Changing a nanobody against a MoaD/ThiS family protein

The target is a MoaD/ThiS family protein from Bacillota: MQVRVKPVSYLKKYLPEGEKVMVKELTAPVTVAELLALCGFPEELQPLVTVNGRRKKLDYRVADGDEILIAPPAAGG

The starting nanobody, numbered sequentially along its chain, is: QVQLQESGGGLVQPGGSLRLSCAASGTDLSRNGLGWYRQAPGKERELVASILSSGDIVYAESVEGRFTISRDNVKNTLYLQMNSLKPEDTAMYYCRDFITRSWGQGTQVTVSS

Predicted starting complex, target first:
């Protein structure tokens, strides 16, 4: 299965050079938390995450073909 | 409460081997994604090996072919077998449960002649 992880705003600095998204090949669903670790985001980061345009939490299990957007944490937190 | 305890670090010569262990309590490592991170002086922690909840195993390019991650679900323990160690592998090594986001206290690995 394959998922696409798209960091936005200042989080784009974690993309590989020349890439606009991270594509992850998986044998089965994983959690959002696992994807964040694989993508190399800082351990203290608490990003806003959407999957196919809907907000999800760290324990959500992704599905084949999911488009995952990672945005900076909300202000005022 | 979740507790992670790393062990197995030490001083070795280049080309040597070490096996790290991470014993867990208060969490079930078999259902969560697990990883080994390392942090060298003056550097950020980096993920070097992981077992995902899917069963997928992922290594950083710098350690692939030399390090092997494994898990013993009966002992609730994560392992990292490190072979062909290089001075660049010198770091504090940490295990992590990705769901609980818990860290252990770390075990020092020093590769020096």
């Amino acid at each position: 299965m394959q998922v696409r992880v798209k960091p936005v705003s200042y989080l784009k600095k974690y993309l590989p050079e020349g890439e606009k998204v991270m594509v992850k090949e998986l044998t089965a669903p994983v959690t959002v938390a696992e994807l964040l670790a694989l993508c190399g985001f800082p351990e203290e980061l608490q990003p806003l995450v959407t999957v196919n345009g809907r907000r999800k939490k760290l324990d959500y299990r992704v599905a084949d073909g999911d488009e995952i957007l990672i945005a900076p944490p909300a202000a005022g937190g | 409460q979740v507790q992670l305890q790393e062990s197995g670090g030490g001083l070795v010569q280049p080309g040597g081997s070490l096996r790290l262990s991470c014993a867990a309590s208060g969490t079930d490592l078999s259902r969560n994604g697990l990883g080994w991170y390392r942090q060298a002086p003056g550097k950020e922690r980096e993920l070097v090996a992981s077992i995902l909840s899917s069963g997928d195993i992922v290594y950083a390019e710098s350690v692939e072919g030399r390090f092997t991650i494994s898990r013993d679900n009966v002992k609730n323990t994560l392992y990292l077998q490190m072979n062909s160690l290089k001075p660049e592998d010198t770091a504090m090594y940490y295990c992590r449960d990705f769901i609980t986001r818990s860290w252990g206290q770390g075990t020092q690995v020093t590769v020096s002649s």

All structures and binding changes here are computed, with each outcome reflecting how a prediction model judges the variant's interface, and none is measured.

The first variant is L52Y/S53D/D56E, and the predicted call is a large loss. In the starting binder's CDR2, L52 rests against the target's V30, E34 and L38, S53 hydrogen bonds to target E34 and R61, and D56 lies along target L26 and T27, hydrogen bonding to both the backbone and side chain of T27. The model cannot place the variant reliably. An aspartate beside the target's E34 could be repelled, and tyrosine may be too bulky, but these effects can't be separated.

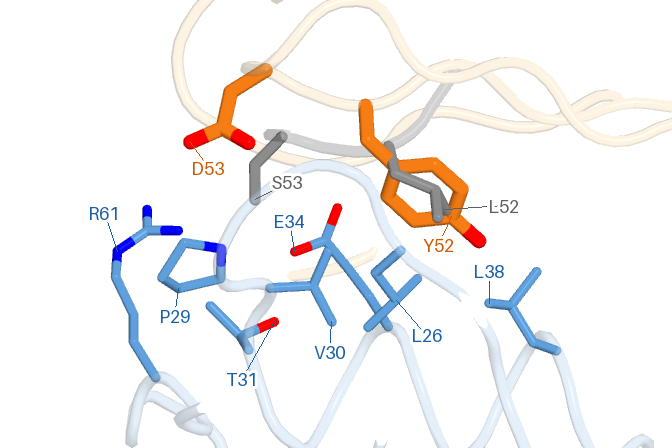
L52Y and S53D overlaid on the earlier pose near target V30, E34, L38 and R61, with old side chains gray, new ones orange and target residues blue. Dashes in these pictures mark polar contacts in a single prediction; the text goes by what most predictions agree on, which may be fewer bonds.

Once L29I/F98L is in the sequence, predicted affinity is much higher, and this becomes the working design. Binder position 29, in CDR1, has no lasting contact with the target either way. In CDR3, F98 lies against E34 and A37 on the target's helix, whereas leucine only grazes them and A33. Meanwhile the binder's I99 gains contact with target E34, and its R101 with target L58. The smaller side chain may let CDR3 settle closer, though L29I could contribute indirectly.

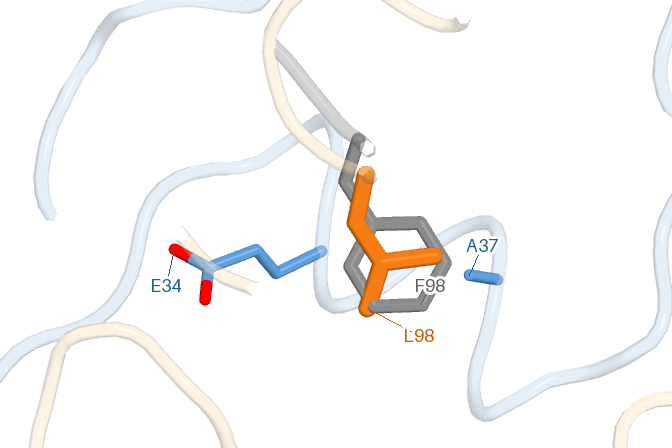
F98L beside target E34 and A37.

S53G/R101W is expected to yield a far looser binder. Glycine removes the hydroxyl that binder S53 offers to target E34 and R61. Tryptophan replaces an arginine that hydrogen bonds to the backbone of target E43 and L45 and touches target L58. No dependable pose emerges, plausibly because polar anchors go missing in two places at once.

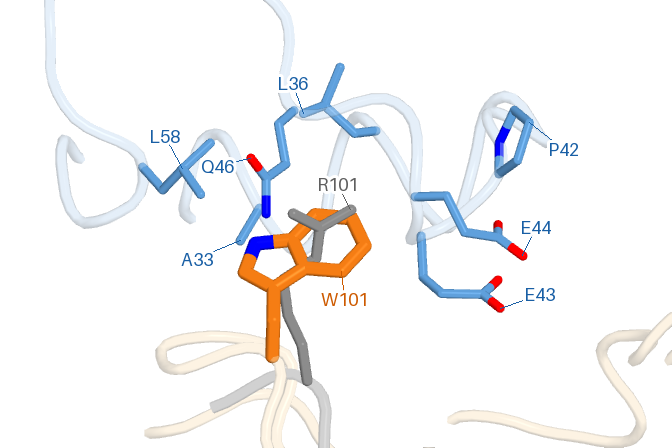
R101W near target L36, E43, E44, Q46 and L58.

With L52I/S53Y in place, the binder is predicted to fall far short of the working design. Isoleucine branches nearer the backbone than leucine, which may spoil the fit against target V30 and L38. Tyrosine keeps a hydroxyl, but holds it much farther out than the serine that bonds to target E34 and R61. The variant's position on the target is left uncertain.

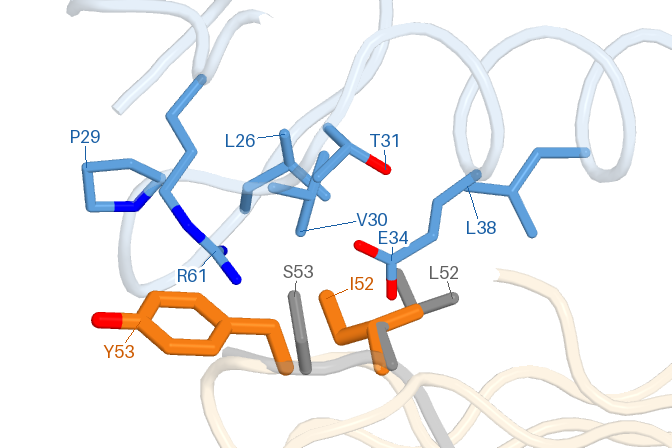
S53Y and L52I overlaid on the earlier pose near target V30, E34, L38 and R61.

For L34M/I99D, the computed call is a gain, and both changes are carried forward. Binder position 34 stays out of steady contact. At binder position 99, isoleucine simply touches target T31 and E34, while aspartate forms a hydrogen bond to T31. That bond may outweigh the cost of putting a negative charge close to E34, and of binder Y37 losing contact with target E43. The methionine's share is unknown.

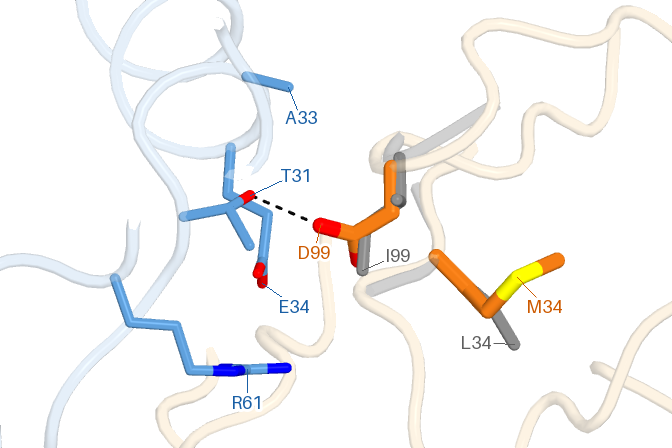
I99D and L34M, with target T31, A33, E34 and R61.

Adding R31T/D56E/D99I makes modelled affinity much lower. Binder R31 brushes the target's R61, and threonine loses even that. Glutamate at 56 keeps the hydrogen bonds to target T27 but no longer lies against L26. Returning to I99 gives up the bond to target T31, and binder L98 also slips off target A37. The loss fits a useful role for D99, without singling it out.

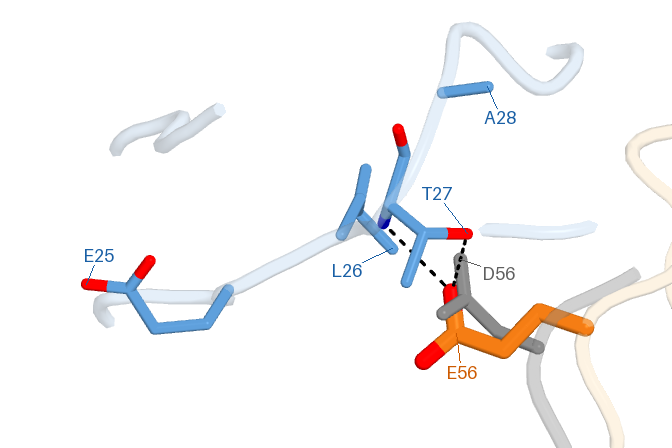
D56E beside target E25, L26, T27 and A28.

R31T/V58S, applied to the working design, is predicted to give a far weaker binder, with no trustworthy placement. The binder loses R31's slight touch on target R61, and serine replaces a valine that sits against target L38. These modest contacts don't readily explain so large a drop.

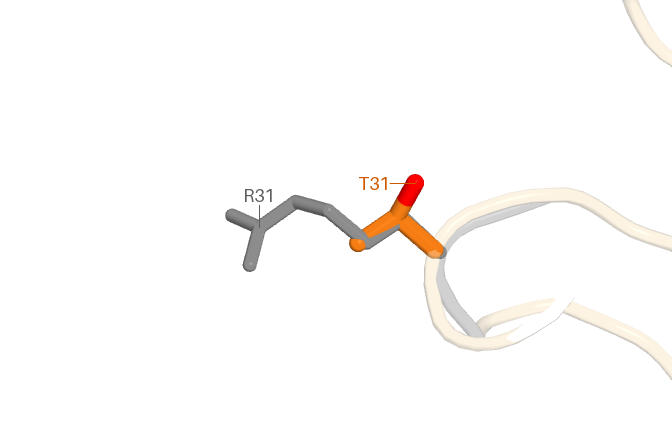
R31T overlaid on the earlier pose, with no target residue close enough to draw.

Carrying G33S/D99N, the binder underperforms the working design by a wide margin in the prediction. Binder G33 just reaches target E34, so there may be little room for a side chain. Asparagine at 99 removes the charge next to E34 and could in principle still bond to target T31. Yet the model finds no convincing pose, and either change could be responsible.

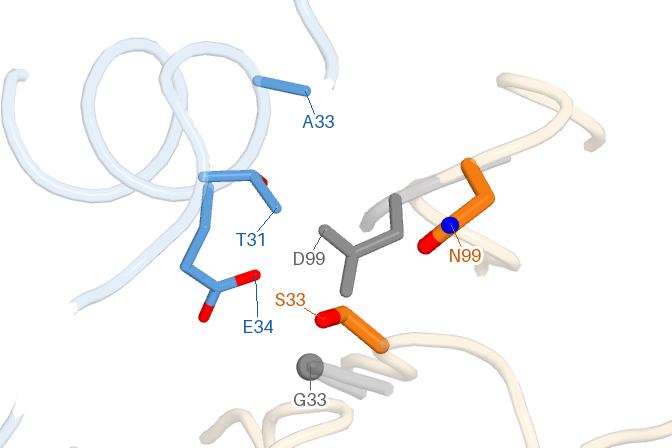
D99N and G33S near target T31, A33 and E34.

The predicted verdict on L52I/S54F/D56L is a large loss. The changes reshape the binder's contact with target V30 and L38, put a large ring where S54 meets target A28, and remove the carboxylate that bonds to target T27. The complex is no longer well defined. Leucine is close to aspartate in shape, but its side chain cannot accept a hydrogen bond.

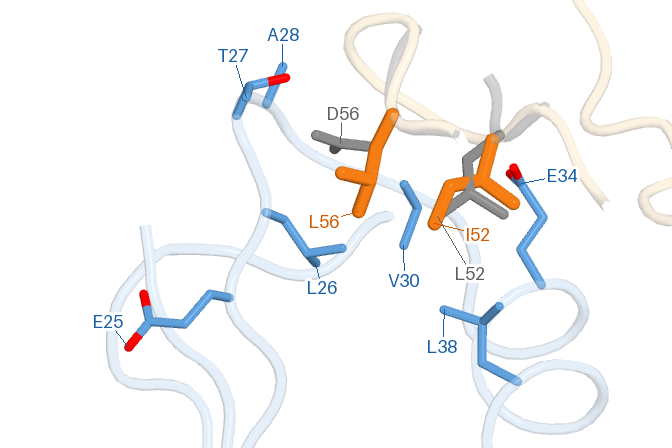
D56L and L52I overlaid on the earlier pose near target L26, T27, V30 and L38.

Once S54W/R101K is introduced, affinity is expected to drop sharply, and the pose becomes uncertain. Tryptophan is a lot to accommodate where a serine meets target A28. Lysine keeps the positive charge at binder position 101, but lacks the broad, forked tip that may help arginine bond to the backbone of both target E43 and L45.

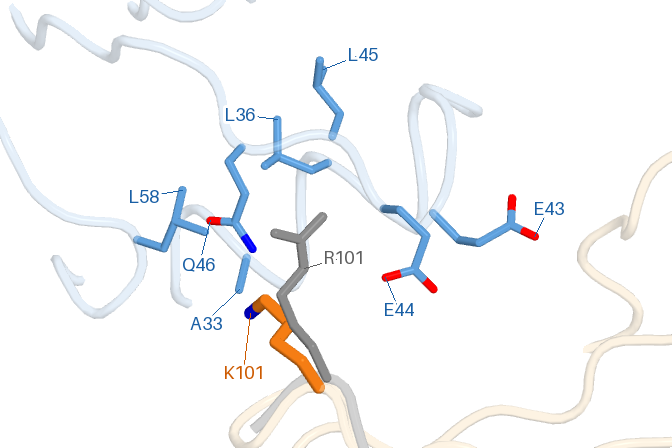
R101K overlaid on the earlier pose near target E43, E44, L45 and L58.

D56S/L98I yields a much looser binder in the model, and one that docks differently. Serine at 56 has no steady contact, so the hold on target L26 and T27 is gone. Binder residue 98 leaves target A37 and, as isoleucine, meets target T31 and D59. Those contacts belong to a different arrangement and are no sign of a better fit at the original site.

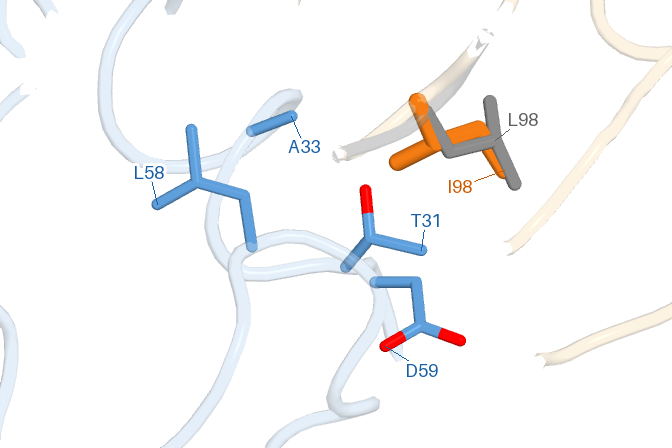
L98I near target T31, A33, L58 and D59, with the old binder overlaid on the new pose.

With D56Y/R96N, the binder is predicted to trail the working design badly. A bulky ring replaces the short acid at target T27. In CDR3, R96 hydrogen bonds to the backbone of target E43, and asparagine is probably too short to do the same. It also removes a positive charge facing an acidic loop. The model settles on no reliable arrangement.

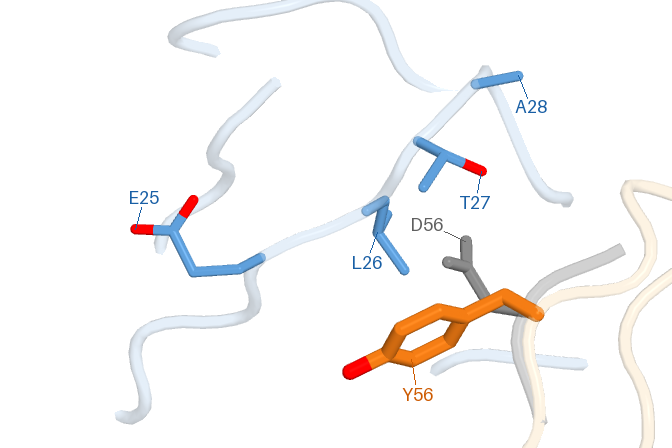
D56Y overlaid on the earlier pose near target L26, T27 and A28.

The computed call for D56E/L98F is a large loss. It lengthens the acid at target T27 and restores phenylalanine against target A37. Each residue has appeared in a well-defined complex before, but this variant has none. The result is consistent with the shorter aspartate and smaller leucine fitting better, though it cannot apportion the loss.

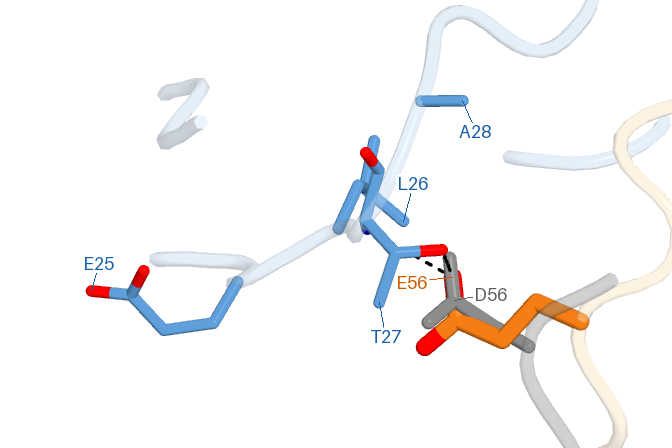
D56E near target E25, L26, T27 and A28.

After L52V/D56H, predicted affinity is far lower, and the binder cannot be placed with confidence. Valine has less reach toward target V30 and L38. Histidine can form hydrogen bonds, but its ring differs from aspartate in geometry and charge, and may not reproduce the paired bonds to target T27.

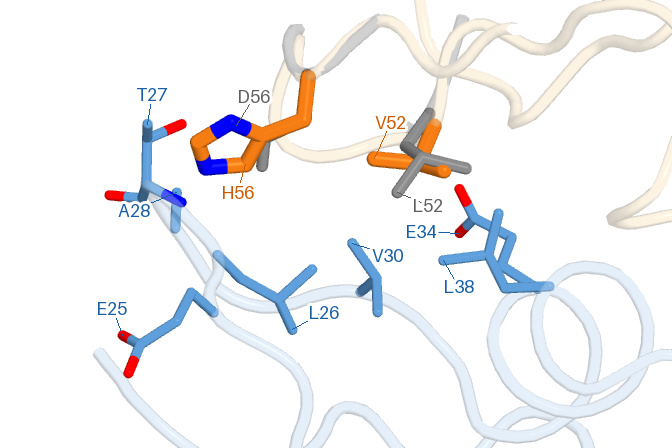
D56H and L52V overlaid on the earlier pose near target L26, T27, V30 and L38.

D28T/I57K/V58S is predicted to yield a tighter binder, and it becomes the working design. Binder positions 28 and 57 make no steady contact before or after, and serine at 58 only skims target L38. The new contacts appear elsewhere: the backbone of binder G33 hydrogen bonds to target E34, and framework residues Y37 and R45 meet target E43. A small shift in seating could explain this, and so might a more positive binder facing an acidic patch. V58S also appeared in the heavy loss with R31T, so its effect either depends on its company or was outweighed there.

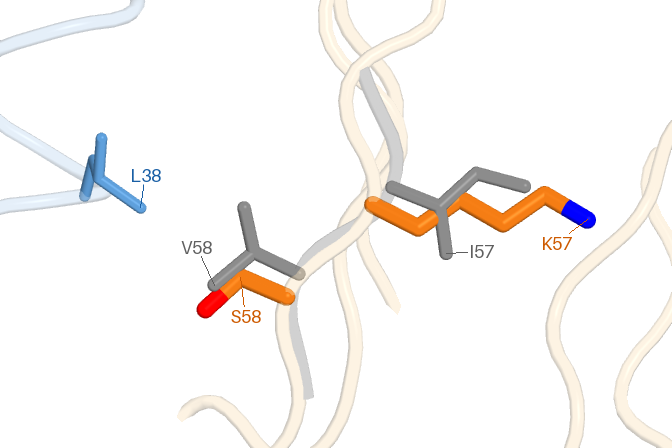
V58S and I57K, with target L38.

With L52I/S54N/R101P in place, the binder is expected to perform far below the working design. In that design, L52 touches target V30, S54 touches target A28, and R101 bonds to the backbone of target L45. The variant alters the shape of the first two, while proline removes the hydrogen bond donor and constrains CDR3. No clear pose results.

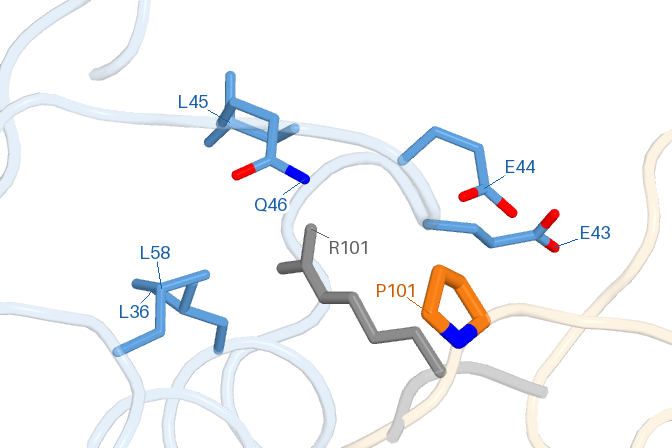
R101P overlaid on the earlier pose near target E43, E44, L45 and Q46.

For D56G/L98F/R101K, the model calls a large loss and offers no firm placement. Glycine strips away the side chain that bonds to target T27, phenylalanine adds bulk against target E34 and A37, and lysine changes the group bonding to target L45. With three contact points disturbed, no single cause stands out.

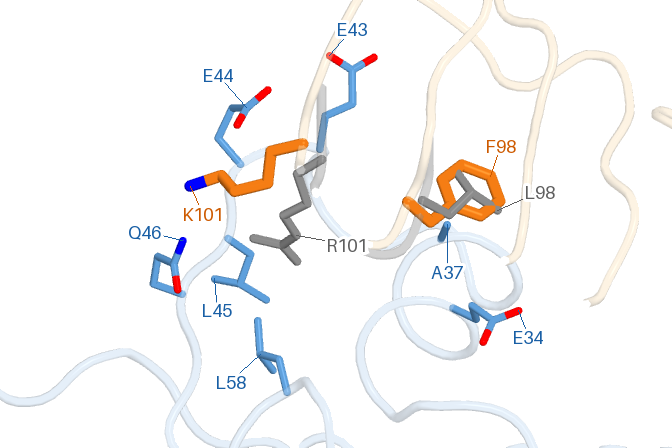
R101K and L98F overlaid on the earlier pose near target E34, A37, E43 and L45.

Once L98V/R101V is in the sequence, predicted affinity is much lower, and the binding mode is unresolved. Valine at 98 may be too short to cover target E34 and A37, and at 101 its side chain cannot hydrogen bond to the backbone of target L45.

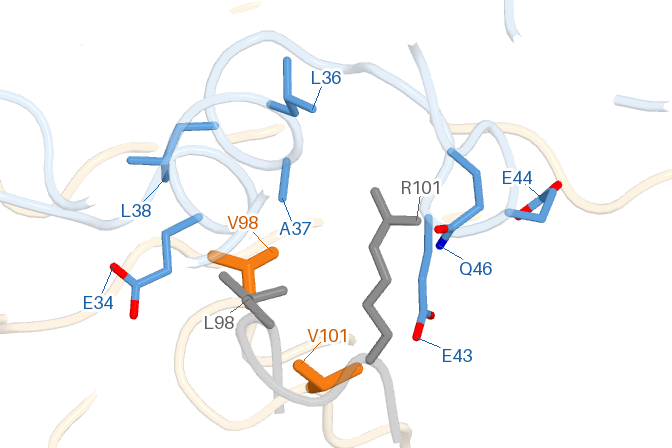
R101V and L98V near target E34, A37, E43 and E44.

The best design overall combines L29I/F98L, L34M/I99D and D28T/I57K/V58S. It is predicted to bind far better than the starting nanobody, with a confidently modelled interface. Its sequence is: QVQLQESGGGLVQPGGSLRLSCAASGTTISRNGMGWYRQAPGKERELVASILSSGDKSYAESVEGRFTISRDNVKNTLYLQMNSLKPEDTAMYYCRDLDTRSWGQGTQVTVSS

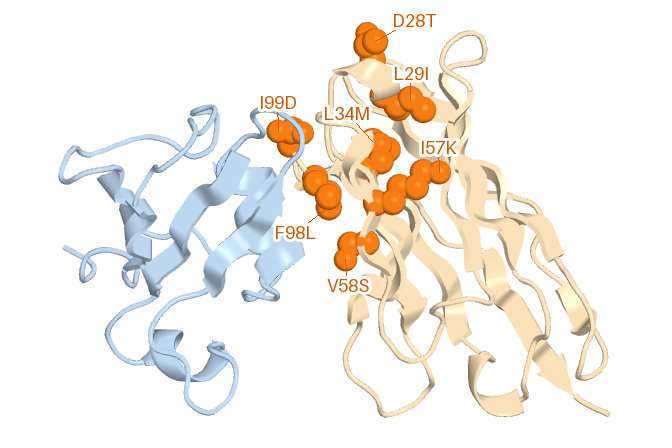
The final complex, with the target pale blue, the binder pale orange and the side chains that differ from the start as orange spheres.

The predictions favor a binder that holds this target in three places. Along target residues 26 to 30, they favor a short acid, binder D56, bonding to T27, with a small S54 against A28 and L52 against V30. Around the start of the target's helix, they favor binder S53 bonding to E34 and R61, G33 offering its backbone to E34, a medium-sized L98 over E34 and A37, and D99 bonding to T31 despite the nearby like charge.

At the target's acidic loop, the predictions favor arginines and aromatics. Binder R45 forms a salt bridge with target E43, R96 forms one with E44 and bonds to the E43 backbone, and R101 bonds to the L45 backbone. Binder Y37 and W103 lie against E43, and W103 also hydrogen bonds to E44.

The changes to avoid are bulky rings in CDR2 or at 98, and replacements at 52, 53, 54, 56, 96 or 101, even mild ones such as leucine to isoleucine, aspartate to glutamate or arginine to lysine. Every variant touching those six positions is predicted to bind far worse, though each carries several changes, so the case against any one substitution remains an inference.